A histidine that carries phosphate from one nucleotide to another sits at the heart of nucleoside diphosphate kinase. That enzyme was the target for a 92-residue minibinder, modelled with its second helix reaching this histidine. Nothing was measured in a lab: the structures were predicted, and each effect was judged from the computed interface.

The target: MDRTFVMIKPDGVQRGQVGGIVSRFEAKGLKLVAARFEVLPESRVIEQYQEHLSKPFFPSLKSYIRGGPCFLMVWEGRNVVAIVRKMIGATNPQEAAPGTIRGDFGIDIGRNVIHASDSPESAAREIGIHFKPAELFAYTRVDESVVYEY

The starting binder: QKRRKFSNLQINILVRIMEEVAKKLGYSDEFAPFFIDYLLKHGPEEAYKQYKKYYSEKEKKVIIEVIEKKMNNPEFLAKMEAAEEERKRRRQ

Computed backbone of the complex, before any changes:
């Protein structure tokens, strides 16, 4: 079983999409193993976007991500990094297919609702930035035998 | 804030370009929307000025290479134009 980092951005929170998005991941059969609702501390925004600190867009990015609370999550499942990326849809919401989170809830590329790690390596890094090991819970859902073929 | 300097087709071509750039540089694909949002907000002259000032030579080289690759590919351009016509049809 793999884990991925997911963050509902301030626009997704302001638009009241948290419950609907969480419900989609649970309905898929993914297991929630951590969650936090917060305005991101500046230090974690810096860590998350460390490769872009010198870029001219970084002040706007920081202002956007810190402009209100985000809903941070870690989801667990077989191939979950790829599954979640498929569920959120294309980067530009106007190109995202209907049925995807961005396709259903987003309009503008600069307000695209949600972030998810784009690789297993990025997932491990991003989980480590936002969650201590003690904040990630190991447990078994009662329905795992009907979600997965063993 | 003047977003009308770029057509929907141009924005979507830029998305494909910047997603490939991000992949080649080992960046998260969030680089693409951040780059493009800056361009849309500030316009091409200001974006180019900041590009020259704040991007590394490696980043500049990769961006130029991907632009040249995609803009000189008639099959890519035809596919992007077809997708834009489909979007217009659904919008009408």
């Amino acid at each position: 079983m793999d884990r991925t980092f997911v963050m509902i951005k301030p626009d997704g929170v302001q638009r009241g999409q948290v419950g609907g998005i969480v419900s989609r991941f649970e309905a898929k059969g993914l297991k929630l193993v951590a969650a936090r609702f917060e305005v991101l501390p500046e230090s974690r925004v810096i860590e998350q976007y460390q490769e872009h600190l010198s870029k001219p867009f970084f002040p706007s990015l920081k202002s956007y991500i810190r402009g209100g609370p985000c809903f941070l999550m870690v989801w667990e499942g077989r191939n979950v990094v790829a599954i979640v990326r498929k569920m959120i849809g294309a980067t530009n919401p106007q190109e995202a297919a209907p049925g995807t989170i961005r396709g259903d809830f987003g309009i503008d590329i600069g307000r695209n609702v949600i972030h998810a790690s784009d690789s297993p390596e990025s997932a491990a890094r991003e989980i480590g930035i936002h969650f201590k090991p003690a904040e990630l819970f190991a447990y078994t859902r009662v329905d795992e035998s009907v979600v997965y073929e063993y | 804030q003047k977003r009308r300097k770029f057509s929907n087709l141009q924005i979507n071509i830029l998305v494909r370009i910047m997603e490939e750039v991000a992949k080649k540089l080992g960046y998260s694909d969030e680089f693409a929307p951040f780059f493009i949002d800056y361009l849309l907000k500030h316009g091409p002259e200001e974006a180019y000025k900041q590009y020259k000032k704040y991007y590394s030579e490696k980043e500049k080289k990769v961006i130029i290479e991907v632009i040249e690759k995609k803009m000189n590919n008639p099959e890519f351009l035809a596919k992007m134009e077809a997708a834009e016509e489909e979007r217009k049809r659904r919008r009408q």

From helix 2, binder Glu30 touched that histidine, target His115, and formed a salt bridge with target Lys9. Binder Phe31, Phe34 and Tyr38 gathered around target Phe57, while helix 1 lay along target Thr91, Asn92 and Glu95. Each mutant was made from the best design so far, the parent sequence, and compared with it.

Introduced together, F31I and M80R produced a large loss in predicted binding. Binder Phe31 had rested against target His52 and Phe57, whereas Met80 in helix 5 had no lasting contact. The mutant could not be placed on the target with confidence. Losing the aromatic ring seemed the likelier cause, but neither mutation was tested alone.

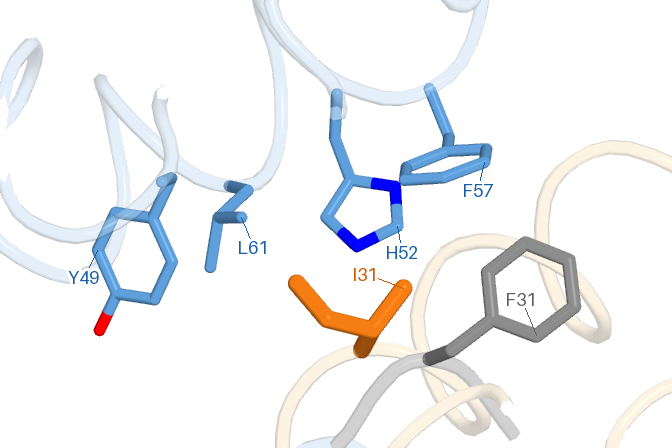
F31I near target Tyr49, His52, Phe57 and Leu61, with the old side chain gray, the new one orange and target residues blue. Dashes in these pictures mark polar contacts in a single prediction; a bond that most other predictions lack is treated as absent in the text.

With R16E in helix 1, the binder was predicted to hold the target more tightly. Arg16 had formed a salt bridge with target Glu95, and the glutamate found no regular partner. However, binder Asn8 picked up target Gln94 and Glu95, and binder Ile11 met target Ile109, suggesting that the helix settled more favorably. R16E joined the parent sequence.

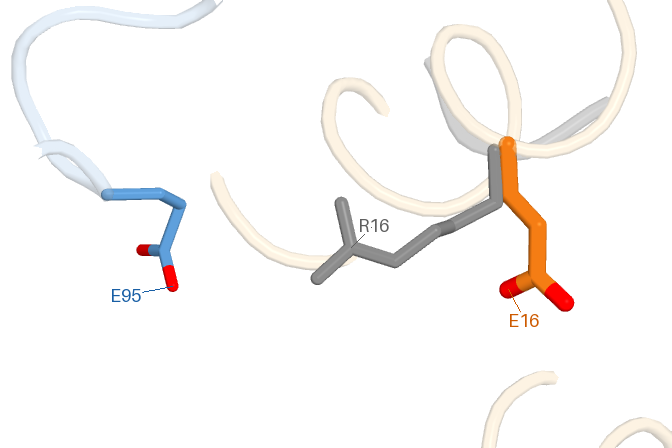
R16E beside target Glu95.

Think of N12Q as a neutral mutation for modelled binding. In helix 1, Asn12 had hydrogen-bonded to target Asn92 and Glu95. The longer glutamine kept the bond to Asn92 and still leaned on Glu95, which was apparently enough. Asn12 stayed.

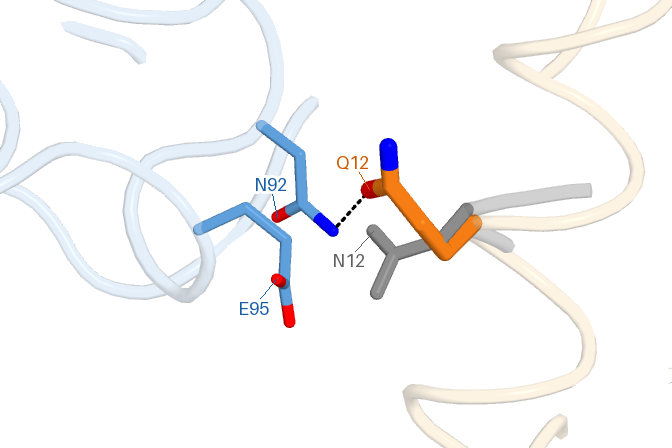
N12Q beside target Asn92 and Glu95.

Placed in the parent sequence, D29S produced no net change in predicted binding. Asp29 in helix 2 had paired with target Arg85 while sitting close to the like charge of target Asp118. Serine gave up the salt bridge, kept the backbone hydrogen bond to Asp118 and added one from its side chain. The trade may have evened out, and it was not adopted.

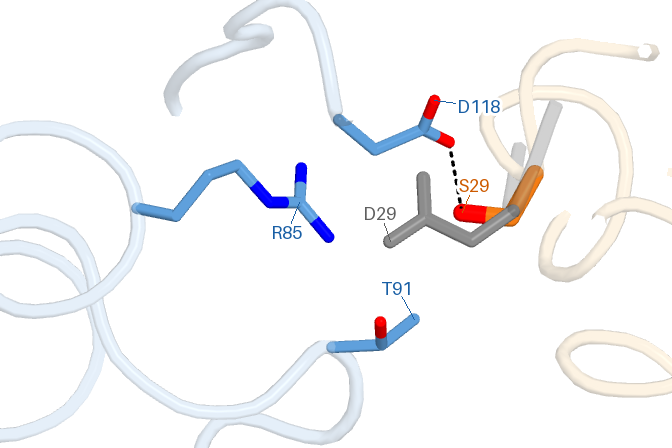
D29S among target Arg85, Thr91 and Asp118.

As for P33T, the model expected a tighter grip, and the mutation was carried forward. Pro33 in helix 2 had touched target Thr91 and Ile109. Threonine kept only Ile109, which binder Ile11 no longer reached. These contacts did not explain the gain, though replacing proline may have relaxed the helical backbone.

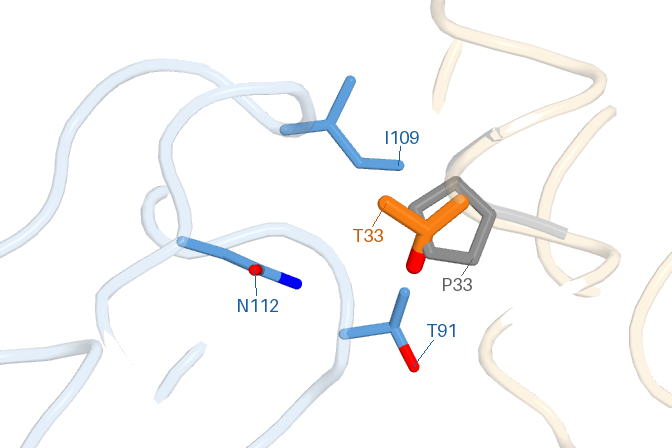
P33T near target Thr91, Ile109 and Asn112.

Think of Y27R with S28Y as a severe downgrade to predicted binding. In the loop before helix 2, Tyr27 had lain against target Glu51 and His52, while Ser28 grazed target Asp118. No reliable arrangement emerged for the mutant. Removing the ring at 27, crowding position 28, or both could have been responsible.

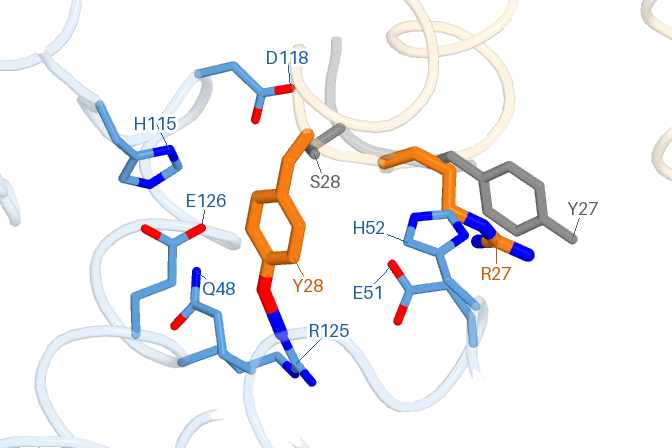
Y27R and S28Y near target Glu51, His52, His115 and Asp118.

Introduced into the parent sequence, F34P caused a steep drop in computed binding. Binder Phe34 had nestled among target Tyr49, Phe57 and Leu61, and proline reached only the latter pair. Proline also lacks the backbone NH that a helix uses for hydrogen bonding, so it probably strained helix 2 while underfilling the pocket.

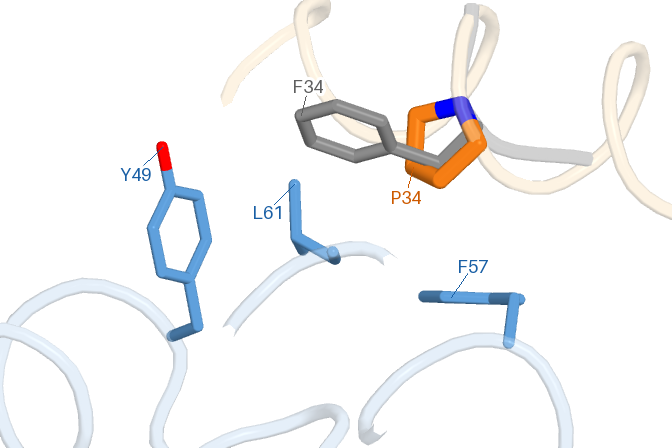
F34P against target Tyr49, Phe57 and Leu61.

With D37E and Q50H, the binder was predicted to hold on more loosely. Asp37 in helix 2 had touched target Gly110, whereas glutamate only skimmed target Ser60 and Arg111. In helix 3, histidine kept glutamine's contact with target Pro56. Binder Asn8 and Glu30 also lost hydrogen bonds, but this mutant alone could not assign the blame.

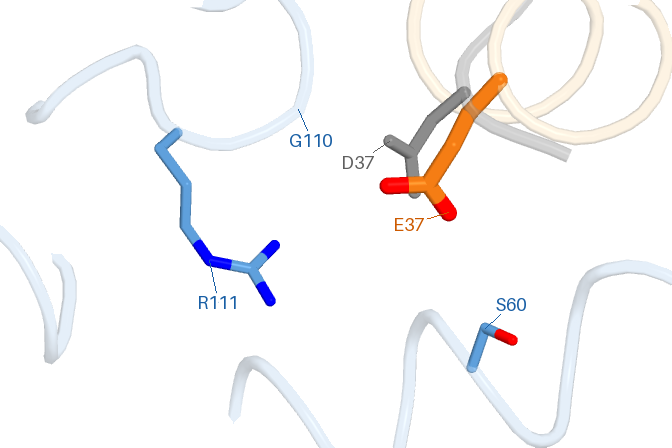
D37E near target Ser60, Gly110 and Arg111.

Taken alone, D37E counted as neutral for predicted binding and was not kept. Here the glutamate exchanged target Gly110 for a salt bridge with target Arg111, while binder Asn8 shifted its hydrogen bonding to target Gln94. This suggested that the preceding loss came from Q50H or from the combination.

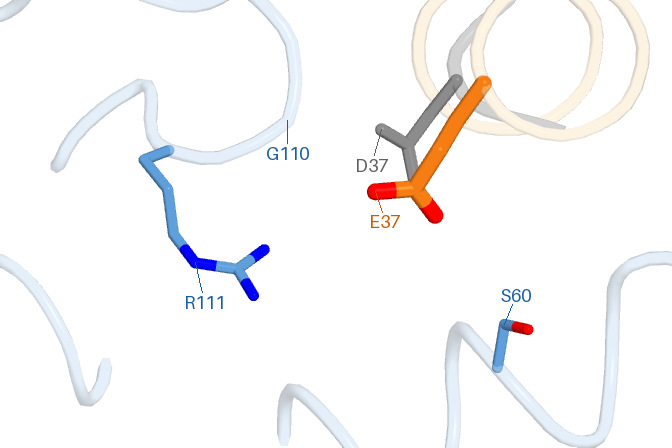
D37E with target Ser60, Gly110 and Arg111.

Added together, Y54E and E59Y produced a large loss in modelled binding. Position 54 in helix 3 still touched target Pro56. In helix 4, Glu59 had formed a salt bridge with target Lys55, which tyrosine replaced with a hydrogen bond and packing. The missing charge pair was a plausible cause, though either mutation could have contributed.

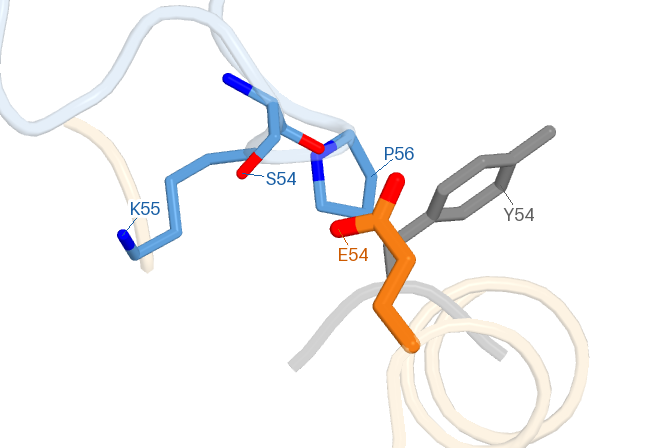
Y54E beside target Ser54, Lys55 and Pro56.

With Y54V, the binder was expected to bind much like the parent sequence, which stayed unchanged. Tyrosine had rested on target Pro56, and the smaller valine merely brushed the target loop from Ser54 to Pro56. A ring at this position therefore looked dispensable.

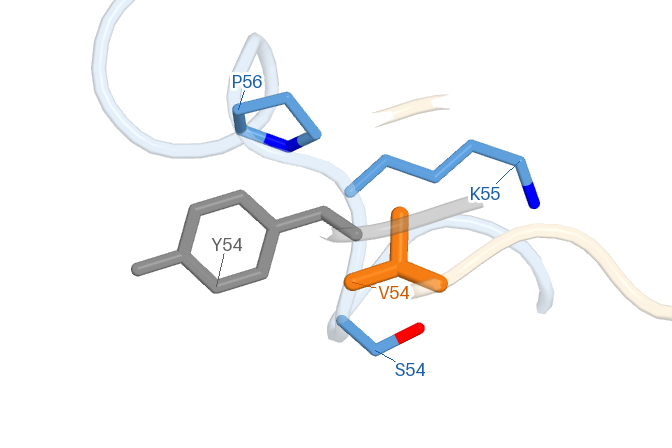
Y54V beside target Ser54, Lys55 and Pro56.

Think of E59L as a downgrade to predicted binding. Uncharged leucine lost the salt bridge to target Lys55 and found no stable contact of its own. Binder Tyr27 and Phe31 picked up contacts with that lysine, but these apparently could not replace an opposite charge.

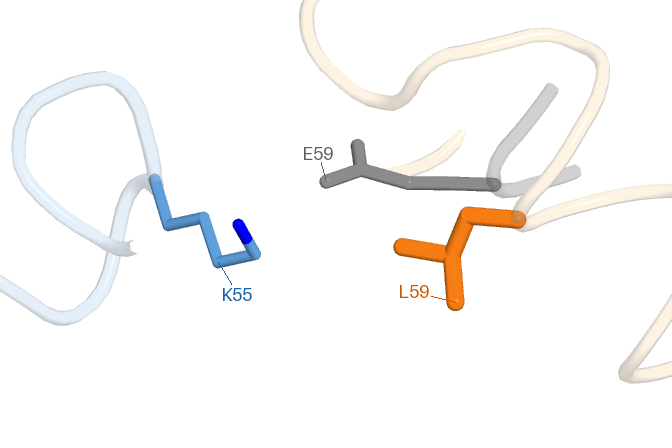
E59L near target Lys55.

Introduced into the parent sequence, F34V lowered computed binding. Like proline before it, valine kept target Phe57 and Leu61 but lost Tyr49, and binder Glu30 no longer nestled against target His115. Being hydrophobic seemed insufficient here without the size to fill the pocket.

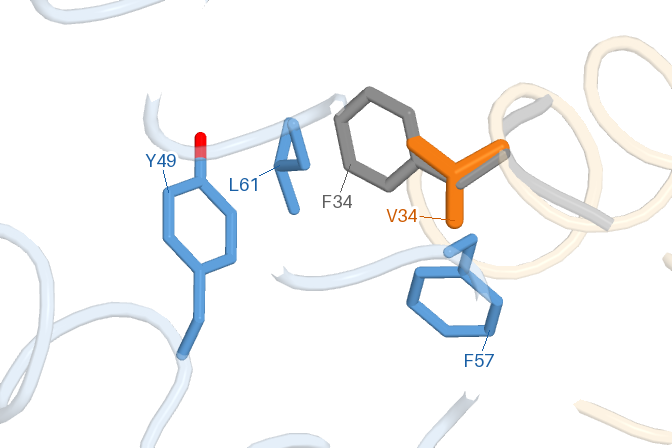
F34V against target Tyr49, Phe57 and Leu61.

With D29S and F34Y, the binder was predicted to bind more tightly, and both mutations entered the parent sequence. Ser29 replaced the salt bridge to target Arg85 with a hydrogen bond and also bonded to target Asp118, without aspartate's repulsion. Tyr34 kept target Phe57 and Leu61, traded Tyr49 for Tyr64, and hydrogen-bonded to target Lys9. D29S had been neutral on an earlier parent, hinting that the tyrosine hydroxyl mattered, but F34Y was never tested alone.

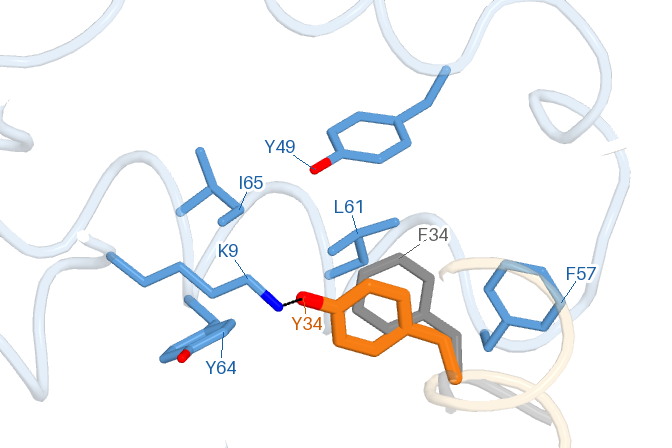
F34Y among target Lys9, Tyr49, Phe57, Leu61 and Tyr64.

Y27N with S28A amounted to a major downgrade in predicted binding. Asparagine kept target Glu51 but lost His52, while alanine only skimmed target Asp118 and Ser122. Binder Ser29 let go of target Arg85 and bonded to target Gln48 and His52, suggesting a rearranged loop. Both mutants of this loop had removed Tyr27, but both had also changed Ser28.

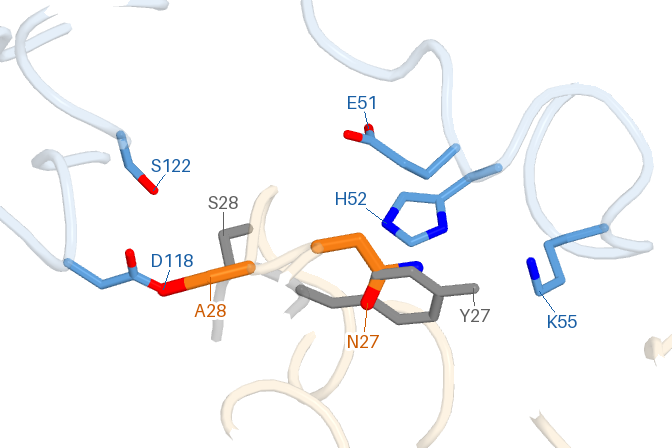
Y27N and S28A near target Glu51, His52, Asp118 and Ser122.

Placed in the parent sequence, E59R produced a large loss in modelled binding. The salt bridge to target Lys55 gave way to neighboring positive charges. Repulsion would explain why this loss was steeper than leucine's, although the parents differed. A new salt bridge between binder Arg87 and target Glu95 did not rescue it.

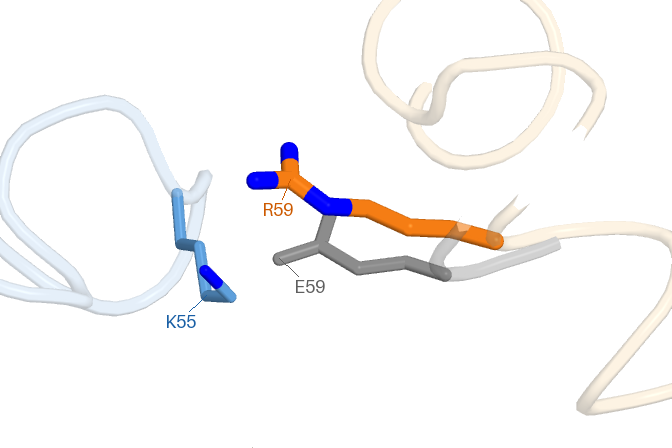
E59R near target Lys55.

The best design carried R16E, D29S, P33T and F34Y. It was predicted to bind far better than the starting binder, with a confidently modelled interface.

Its sequence: QKRRKFSNLQINILVEIMEEVAKKLGYSSEFATYFIDYLLKHGPEEAYKQYKKYYSEKEKKVIIEVIEKKMNNPEFLAKMEAAEEERKRRRQ

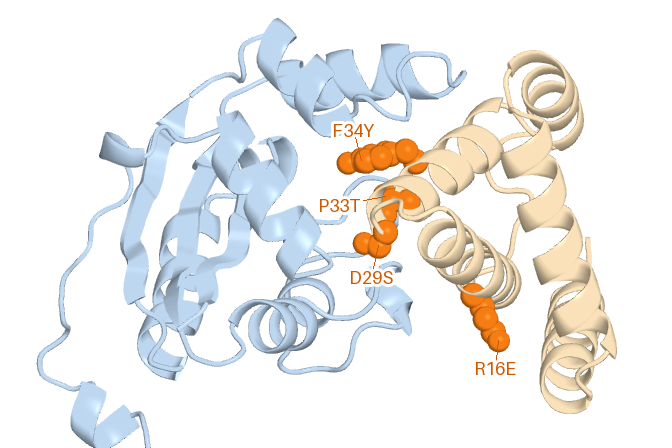
The whole final complex, with the target pale blue, the binder pale orange and side chains that differ from the start as orange spheres.

For this target, the predictions favored an interface centered on binder helix 2. Position 34 suited a large aromatic side chain against target Phe57 and Leu61, with tyrosine also reaching Lys9. That tyrosine did well alongside a small, neutral hydrogen-bonder at 29, and threonine beat proline at 33. Binder Glu30 engaged target Lys9 and His115, though it was never varied. The binder's rings at 27 and 31 looked worth keeping near target His52, on the evidence of paired mutations only.

Farther out, the predictions favored a negative charge at binder position 59, facing target Lys55, and glutamate over arginine at 16, even at the cost of a salt bridge. The binder tolerated glutamine at 12, glutamate at 37 and valine at 54. The changes to avoid were proline or a small side chain at 34, replacing Tyr27 and Ser28 together, and removing or reversing the charge at 59.